# Designing a minibinder against UreE

The target is urease accessory protein UreE from Pseudomonas aeruginosa.

Target sequence: MLVIHQRLPARSPRWDEELHLTYEARSKSRLRCFAASGEEVGLFLERGQPPLADGDCLEARDGRLVRVVARSERLLHVTCASPLELTRAAYHLGNRHVALQVGDGWLRLLDDYVLKAMLEQLGATVEAIEAPFQPEHGAYGGGHHHSHHGEAEFNYAPRLHQFGVRR

Starting binder: GAEPIIRKVREIIAAVEDEADKDYMRMFLDLLEKSPGETKKIVGSMRGALRRLDPSYRRKYRELKRALREYERELAAEEAAQ

The predicted pose of the binder on its target:
């Protein structure tokens, strides 16, 4: 079994093993899974860190290097008739703390019946696809920190610990 | 049915201070009432949304999770009888 306690700060051009993980799995600090080779893996990472990203490098207790690969999964692919409409859709999704991948002329998010309905009501075209999910860093790591001006603290302060990591 | 779920969503809406979070929860409530045939999918979306919300809603979330499990248990029993 590969036992992993450490994320490396830099990516490596070499690795001994691969983990193919959905976004939900990459969001966990504790996970039991299987490497691409079929070897059992135990992840025991520090809490409060961003989800593992495609290409991230991990070090196993035995010294092997492990590359994270974002696995294809069900996503919604979102397009709009205009850049303004797409910007508006991104704003509404961000307001709901949705992990969002931003592309040139499109958005992607995890498949979700209610969010699909919301986007269609806003006039977006929404298509279910299978693809790796690589959301924006700011949608996860920063939370919604607001100006320190005005109200003493953010009404959103309790969301600083990425919701996905807890599950 | 969905009535226990609907009741718990209303309680969460009342407890949420953030207007954007409230609007999101109201969307669930509206869909549960208008689309009873899609309750399972709406419930799945609610689990995702609750994971993104503040842990201080945990008591309300726990009760909603119980209602969701009961609904899922009822659904599984119905499918097995077919």
């Amino acid at each position: 079994m590969l036992v992993i306690h450490q994320r490396l700060p830099a990516r490596s051009p070499r690795w001994d093993e691969e983990l193919h993980l959905t976004y939900e799995a990459r969001s966990k600090s504790r996970l039991r899974c299987f490497a691409a080779s079929g070897e059992e893996v135990g992840l025991f990472l520090e809490r409060g860190q961003p989800p593992l990203a495609d290409g991230d490098c991990l070090e196993a207790r035995d010294g092997r290097l492990v590359r994270v690969v974002a696995r294809s999964e069900r996503l919604l692919h979102v397009t709009c008739a205009s850049p303004l409409e797409l910007t508006r859709a991104a704003y509404h999704l961000g307001n709901r703390h949705v992990a969002l991948q931003v592309g040139d002329g499109w958005l992607r998010l995890l498949d979700d019946y209610v969010l699909k309905a919301m986007l269609e009501q806003l006039g977006a075209t929404v298509e279910a696809i299978e693809a790796p999910f690589q959301p924006e860093h700011g949608a996860y790591g920063g939370g919604h920190h607001h100006s320190h001006h005005g109200e003493a603290e953010f009404n959103y302060a309790p969301r600083l610990h990425q919701f996905g990591v807890r599950r | 049915g969905a009535e226990p779920i609907i009741r718990k969503v209303r309680e969460i809406i009342a407890a949420v201070e953030d207007e954007a979070d409230k609007d999101y929860m109201r969307m669930f409530l509206d869909l549960l009432e208008k689309s009873p045939g899609e309750t399972k999918k709406i419930v799945g979306s609610m689990r995702g949304a609750l994971r993104r919300l503040d842990p201080s809603y945990r008591r309300k979330y726990r009760e909603l999770k119980r209602a969701l499990r009961e609904y899922e248990r009822e659904l599984a029993a119905e499918e097995a009888a077919q």

All structures here, and every gain, loss or preservation of binding, are computed rather than measured.

1. The replacement D54->T alters a binder loop residue that has no lasting contact with the target. The mutant's predicted affinity comes out behind that of the parent, the best design so far. No reliable bound arrangement emerges, so contacts cannot explain the loss.

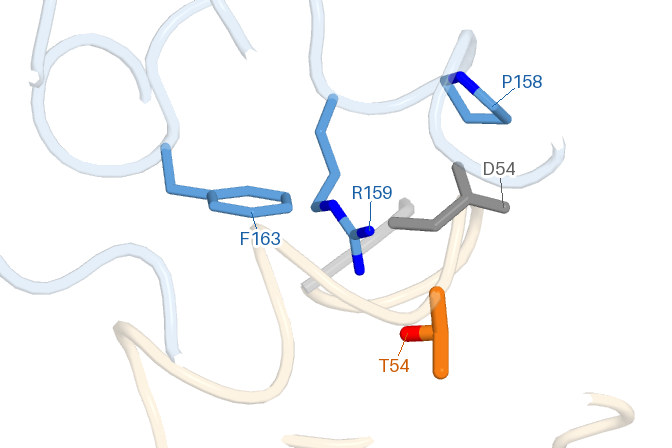
D54->T, with the old side chain gray, the new one orange, and target P158, R159 and F163 blue. Only one of the repeated predictions is pictured each time, with dashes for its possible hydrogen bonds; the text follows the consensus of the predictions, so the two can differ.

2. R51->D reverses the charge of a helix 3 residue that only grazes target E24. Modelled in complex, the mutant seems a stronger binder and becomes the parent. D51 finds no steady partner, the binder shifts, and its Y24 leaves target L115. These contacts do not account for the gain.

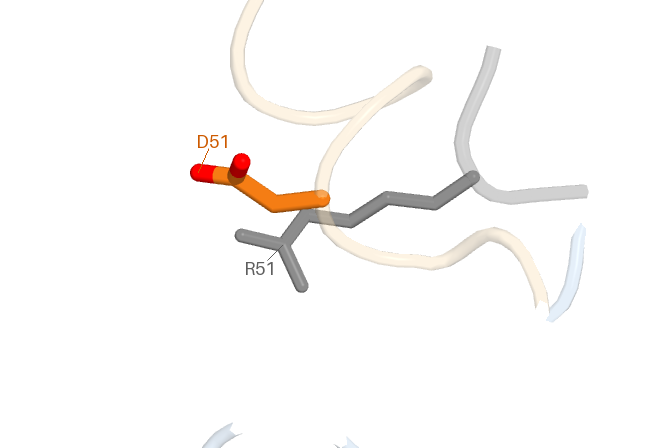
R51->D, with no target residue near enough to draw.

3. L31->Y enlarges a helix 2 residue resting on target V114, while D54->L alters the loop residue, which now brushes target H144. Predicted binding deteriorates. Y31 reaches target V114 and A117, L54 grazes target H97, and binder I42 meets V114. Added contact need not help, though neither replacement can be blamed alone.

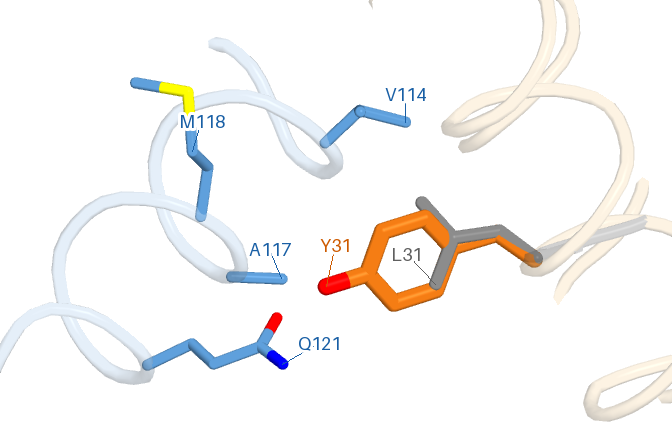
L31->Y beside target V114, A117, M118 and Q121.

4. F28->A removes a helix 2 ring that lies against target V114. The replacement is computed to benefit binding and is carried forward. A28 still touches V114. As the binder resettles, its Y24 leaves target R96 to hydrogen-bond with target D112, its A20 meets R96, and its S45 loses hydrogen bonds to D112 and the V114 backbone. The smaller side chain may let helix 2 seat better.

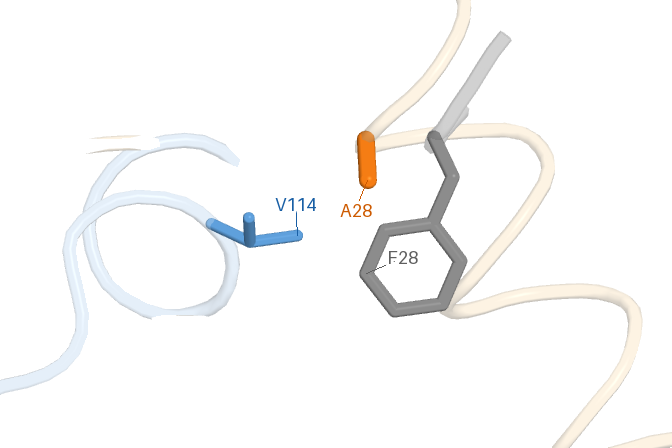
F28->A beside target V114.

5. D51->W puts a large ring at a helix 3 position with no steady partner. Checked in silico, it looks like a wash, and the parent stays. W51 lies against target S27, and binder A20 reaches target H97. Since tryptophan serves as well as aspartate, the earlier gain here may have come from removing arginine.

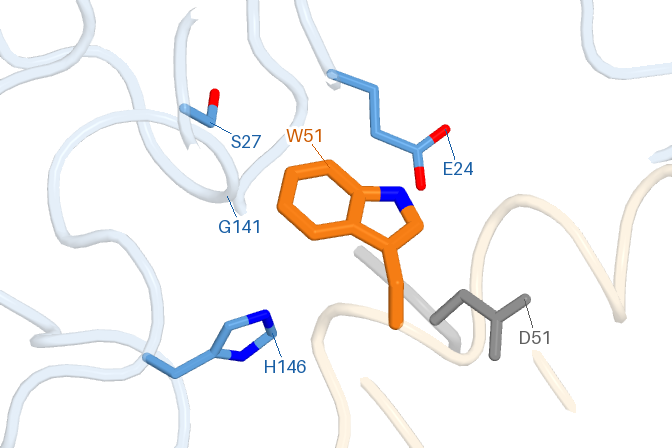
D51->W with target E24, S27, G141 and H146.

6. S45->T adds a methyl group to a helix 3 serine that touches target D112 and hydrogen-bonds to the backbone of target Y113. With this replacement, the binder is expected to bind worse. T45 keeps both interactions, but the binder moves, suggesting little room for a branched side chain.

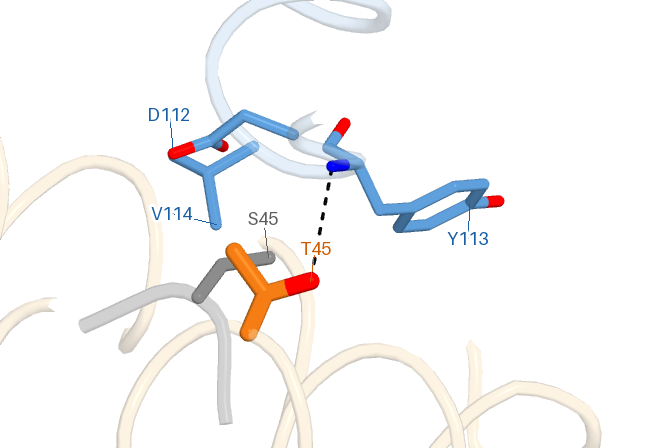
S45->T beside target D112, Y113 and V114.

7. D21->G in helix 2 and Y57->H in a loop replace residues that do not steadily engage the target. Predicted affinity comes out even with the parent's, and neither is kept. The new residues also lack partners, while binder S45 gains packing against target Y113 and binder A20 loses target R96.

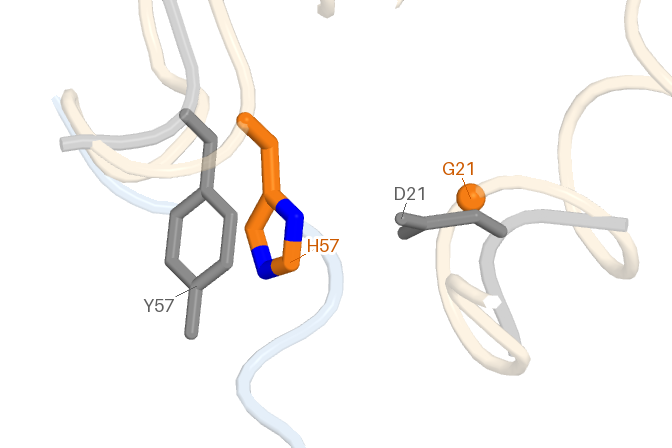
D21->G and Y57->H, with no target residue in drawing range.

8. K60->F exchanges charge for an aromatic ring at a helix 4 position outside the interface. The modelled mutant seems no different as a binder and is set aside. F60 finds no partner either. Binder A20 again loses target R96, so that contact probably matters little.

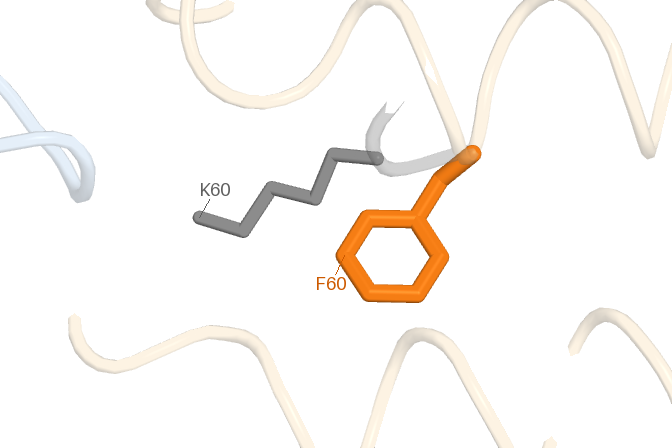
K60->F, with no target residue close enough to show.

9. M27->Y replaces a helix 2 methionine that leans on target M118. Predicted binding persists unchanged, so methionine stays. Y27 keeps M118 and adds packing and a hydrogen bond with target Q121, while binder R52 engages target V98 and the R96 backbone. The new hydrogen bonds may merely repay the cost of displacing water.

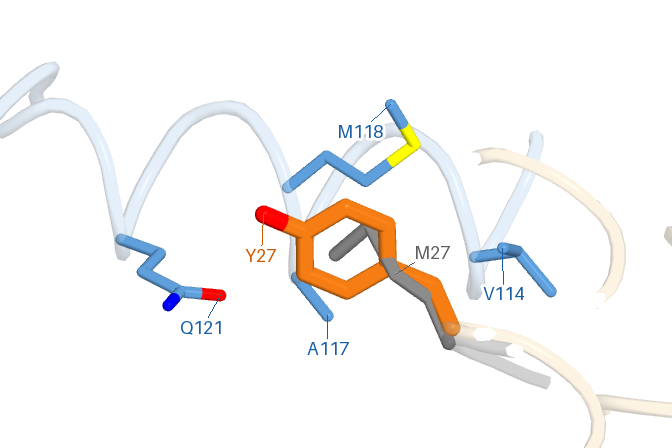
M27->Y among target V114, A117, M118 and Q121.

10. A20->G removes a methyl group touching target R96, and D21->E lengthens its helix 2 neighbour, which has no regular contact. The pair is computed to be inconsequential for binding and is dropped. G20 only skims target N95 and R96, and E21 stays free, again suggesting that position 20 contributes little.

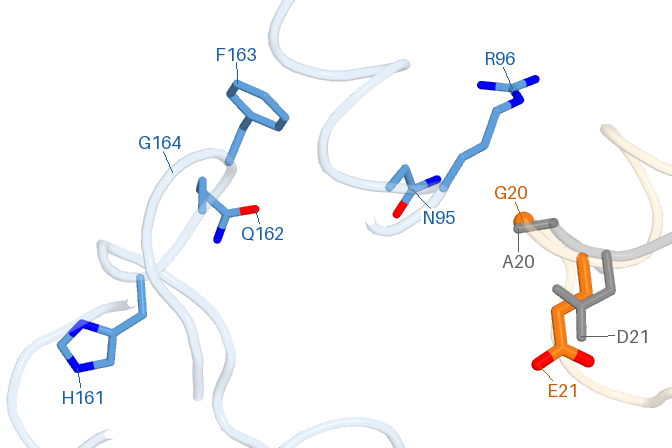
A20->G and D21->E with target N95, R96 and H161 through G164.

11. A28->I enlarges the helix 2 residue on target V114, and S45->I replaces the helix 3 serine that meets target D112 and the Y113 backbone. In silico, this looks like a severe downgrade, with no dependable bound structure. Crowding and loss of the serine hydroxyl are plausible causes, but the two replacements cannot be separated.

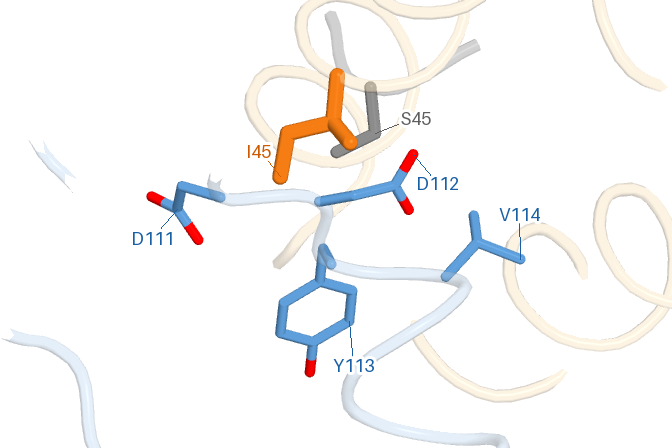
S45->I with target D111, D112, Y113 and V114.

12. I42->W enlarges a helix 3 residue sitting against target Y113. If it is made, the binder is predicted to bind worse. W42 still meets Y113, as does the neighbouring binder S45, but the complex shifts. The indole may be too bulky for a space that suits isoleucine.

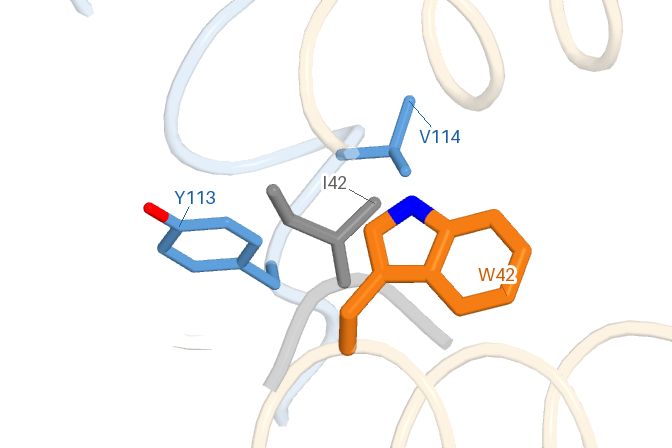
I42->W beside target Y113 and V114.

13. G44->K in helix 3 and A67->L in helix 4 change residues without persistent target contacts. Predicted affinity comes out ahead, and both pass into the parent. Neither new side chain engages the target, but binder M27 gains target A117 and Q121, and binder R52 gains target H97. Replacing glycine may steady helix 3, or leucine may improve internal packing; neither effect is isolated.

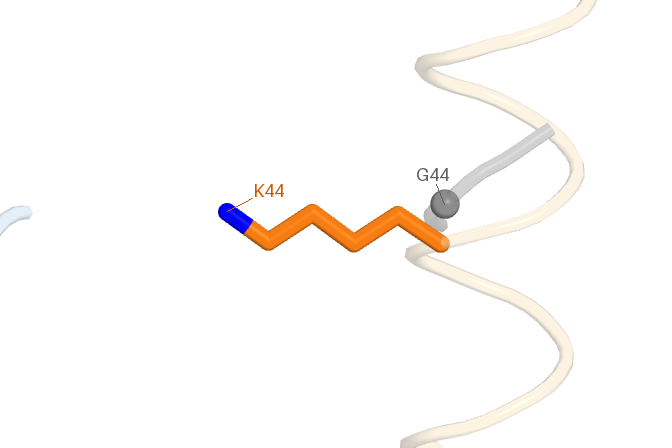
G44->K, with no target residue near enough to appear.

14. S45->L replaces the serine that now nestles against target D112 and Y113 and hydrogen-bonds to the latter's backbone. Modelled in complex, the mutant seems a far weaker binder. L45 touches both residues but cannot make that bond; binder M27 loses target A117 and Q121, and binder R52 loses target H97. Taken with the threonine and isoleucine mutants, this suggests a need for both small size and a hydroxyl.

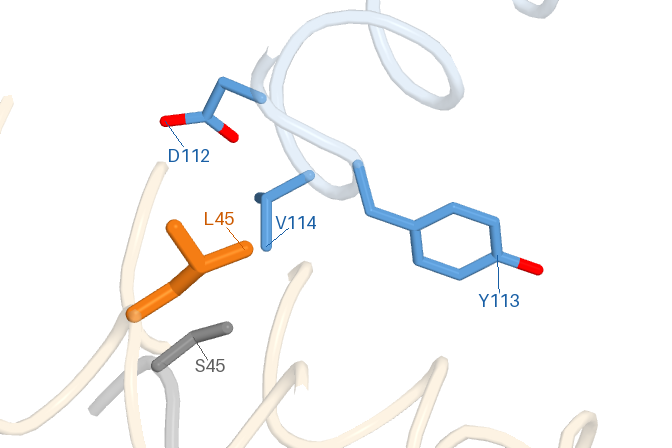
S45->L beside target D112, Y113 and V114.

15. R52->Q removes a helix 3 arginine that lies across target H97, V98 and L115 and forms a salt bridge with target D112. Computed binding is essentially unchanged, and the parent keeps arginine. Q52 merely brushes target L110, so arginine's contacts apparently bring little net benefit.

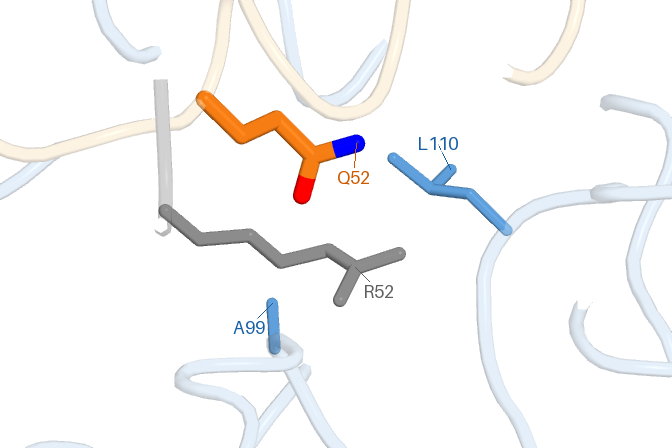
R52->Q with target A99 and L110.

16. L31->E places an acid where a helix 2 leucine meets target Y113, V114 and A117. The replacement is predicted to harm binding. E31 retains only A117, binder M27 loses target V114, A117 and Q121, and binder D51 approaches the like-charged target E24. A carboxylate probably suits this largely nonpolar patch poorly.

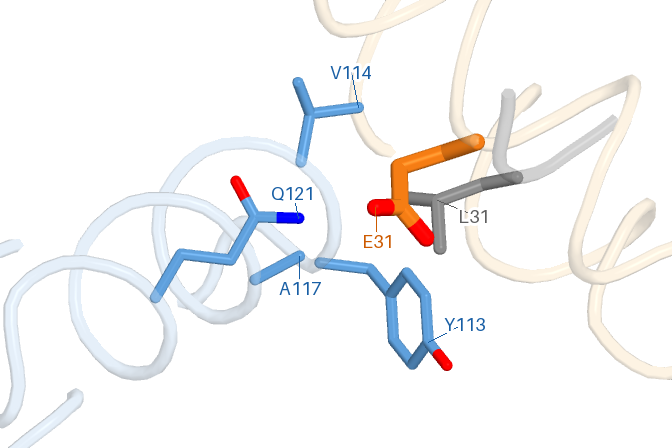
L31->E among target Y113, V114, A117 and Q121.

17. Y24->V removes a helix 2 tyrosine that hydrogen-bonds to target D112 and covers D112, V114 and L115, while E38->R reverses a loop charge beside target Y113. In silico, the pair looks like a downgrade. V24 meets target R96 and M118 instead, and R38 keeps Y113. Binder S45 gains hydrogen bonds to target D112 and the V114 backbone, but binder M27 loses target Q121. Losing tyrosine is a plausible cause, although the charge reversal may contribute.

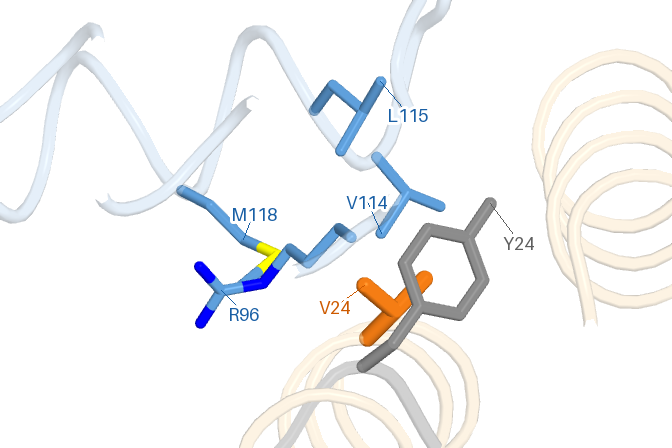
Y24->V with target R96, V114, L115 and M118.

18. L53->F enlarges a binder loop residue with no settled target contact. The mutant is expected to bind equally well and is not adopted. F53 also remains unengaged, which probably explains the tolerance.

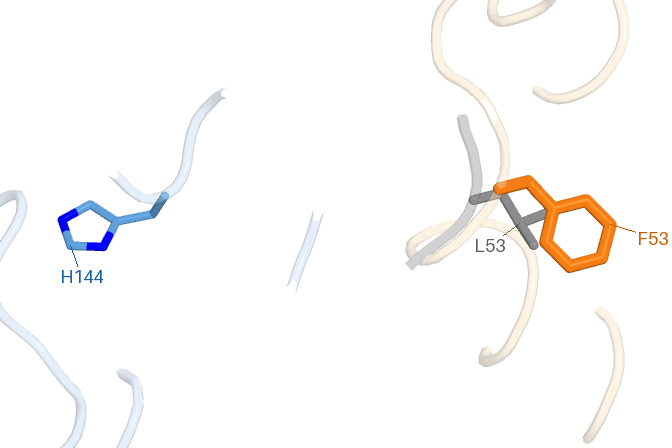
L53->F with target H144.

The best design carries F28->A, G44->K, R51->D and A67->L. It is predicted to bind far better than the starting binder, through a confidently modelled interface.

Final binder: GAEPIIRKVREIIAAVEDEADKDYMRMALDLLEKSPGETKKIVKSMRGALDRLDPSYRRKYRELKRLLREYERELAAEEAAQ

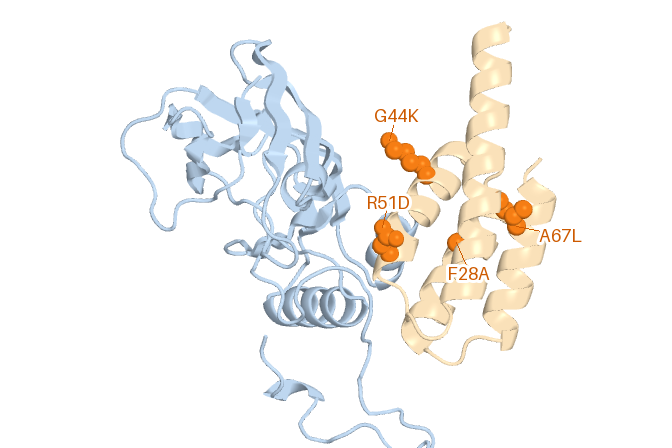
The final complex, with the target pale blue, the binder pale orange, and side chains that differ from the start as orange spheres.

The predictions favor a binder whose helices 2 and 3 cover the target from D112 to Q121. On helix 2, they favor alanine over phenylalanine at position 28, against target V114, and nonpolar leucine at 31. Methionine or tyrosine serves at 27, against target M118. Tyrosine at 24, hydrogen-bonded to target D112, appears worth keeping, although it is never replaced alone. On helix 3, they favor isoleucine at 42, against target Y113, and above all serine at 45, bonded to that residue's backbone.

Binder D23 forms a salt bridge with target R96, and binder E38 and K41 flank target Y113, but their individual value is untested. The salt bridge from binder R52 appears dispensable, whereas positions without direct contact can still improve predicted binding. The models argue against enlarging serine 45, placing tryptophan at 42, putting an acid at 31, or assuming that more contacts mean a better binder.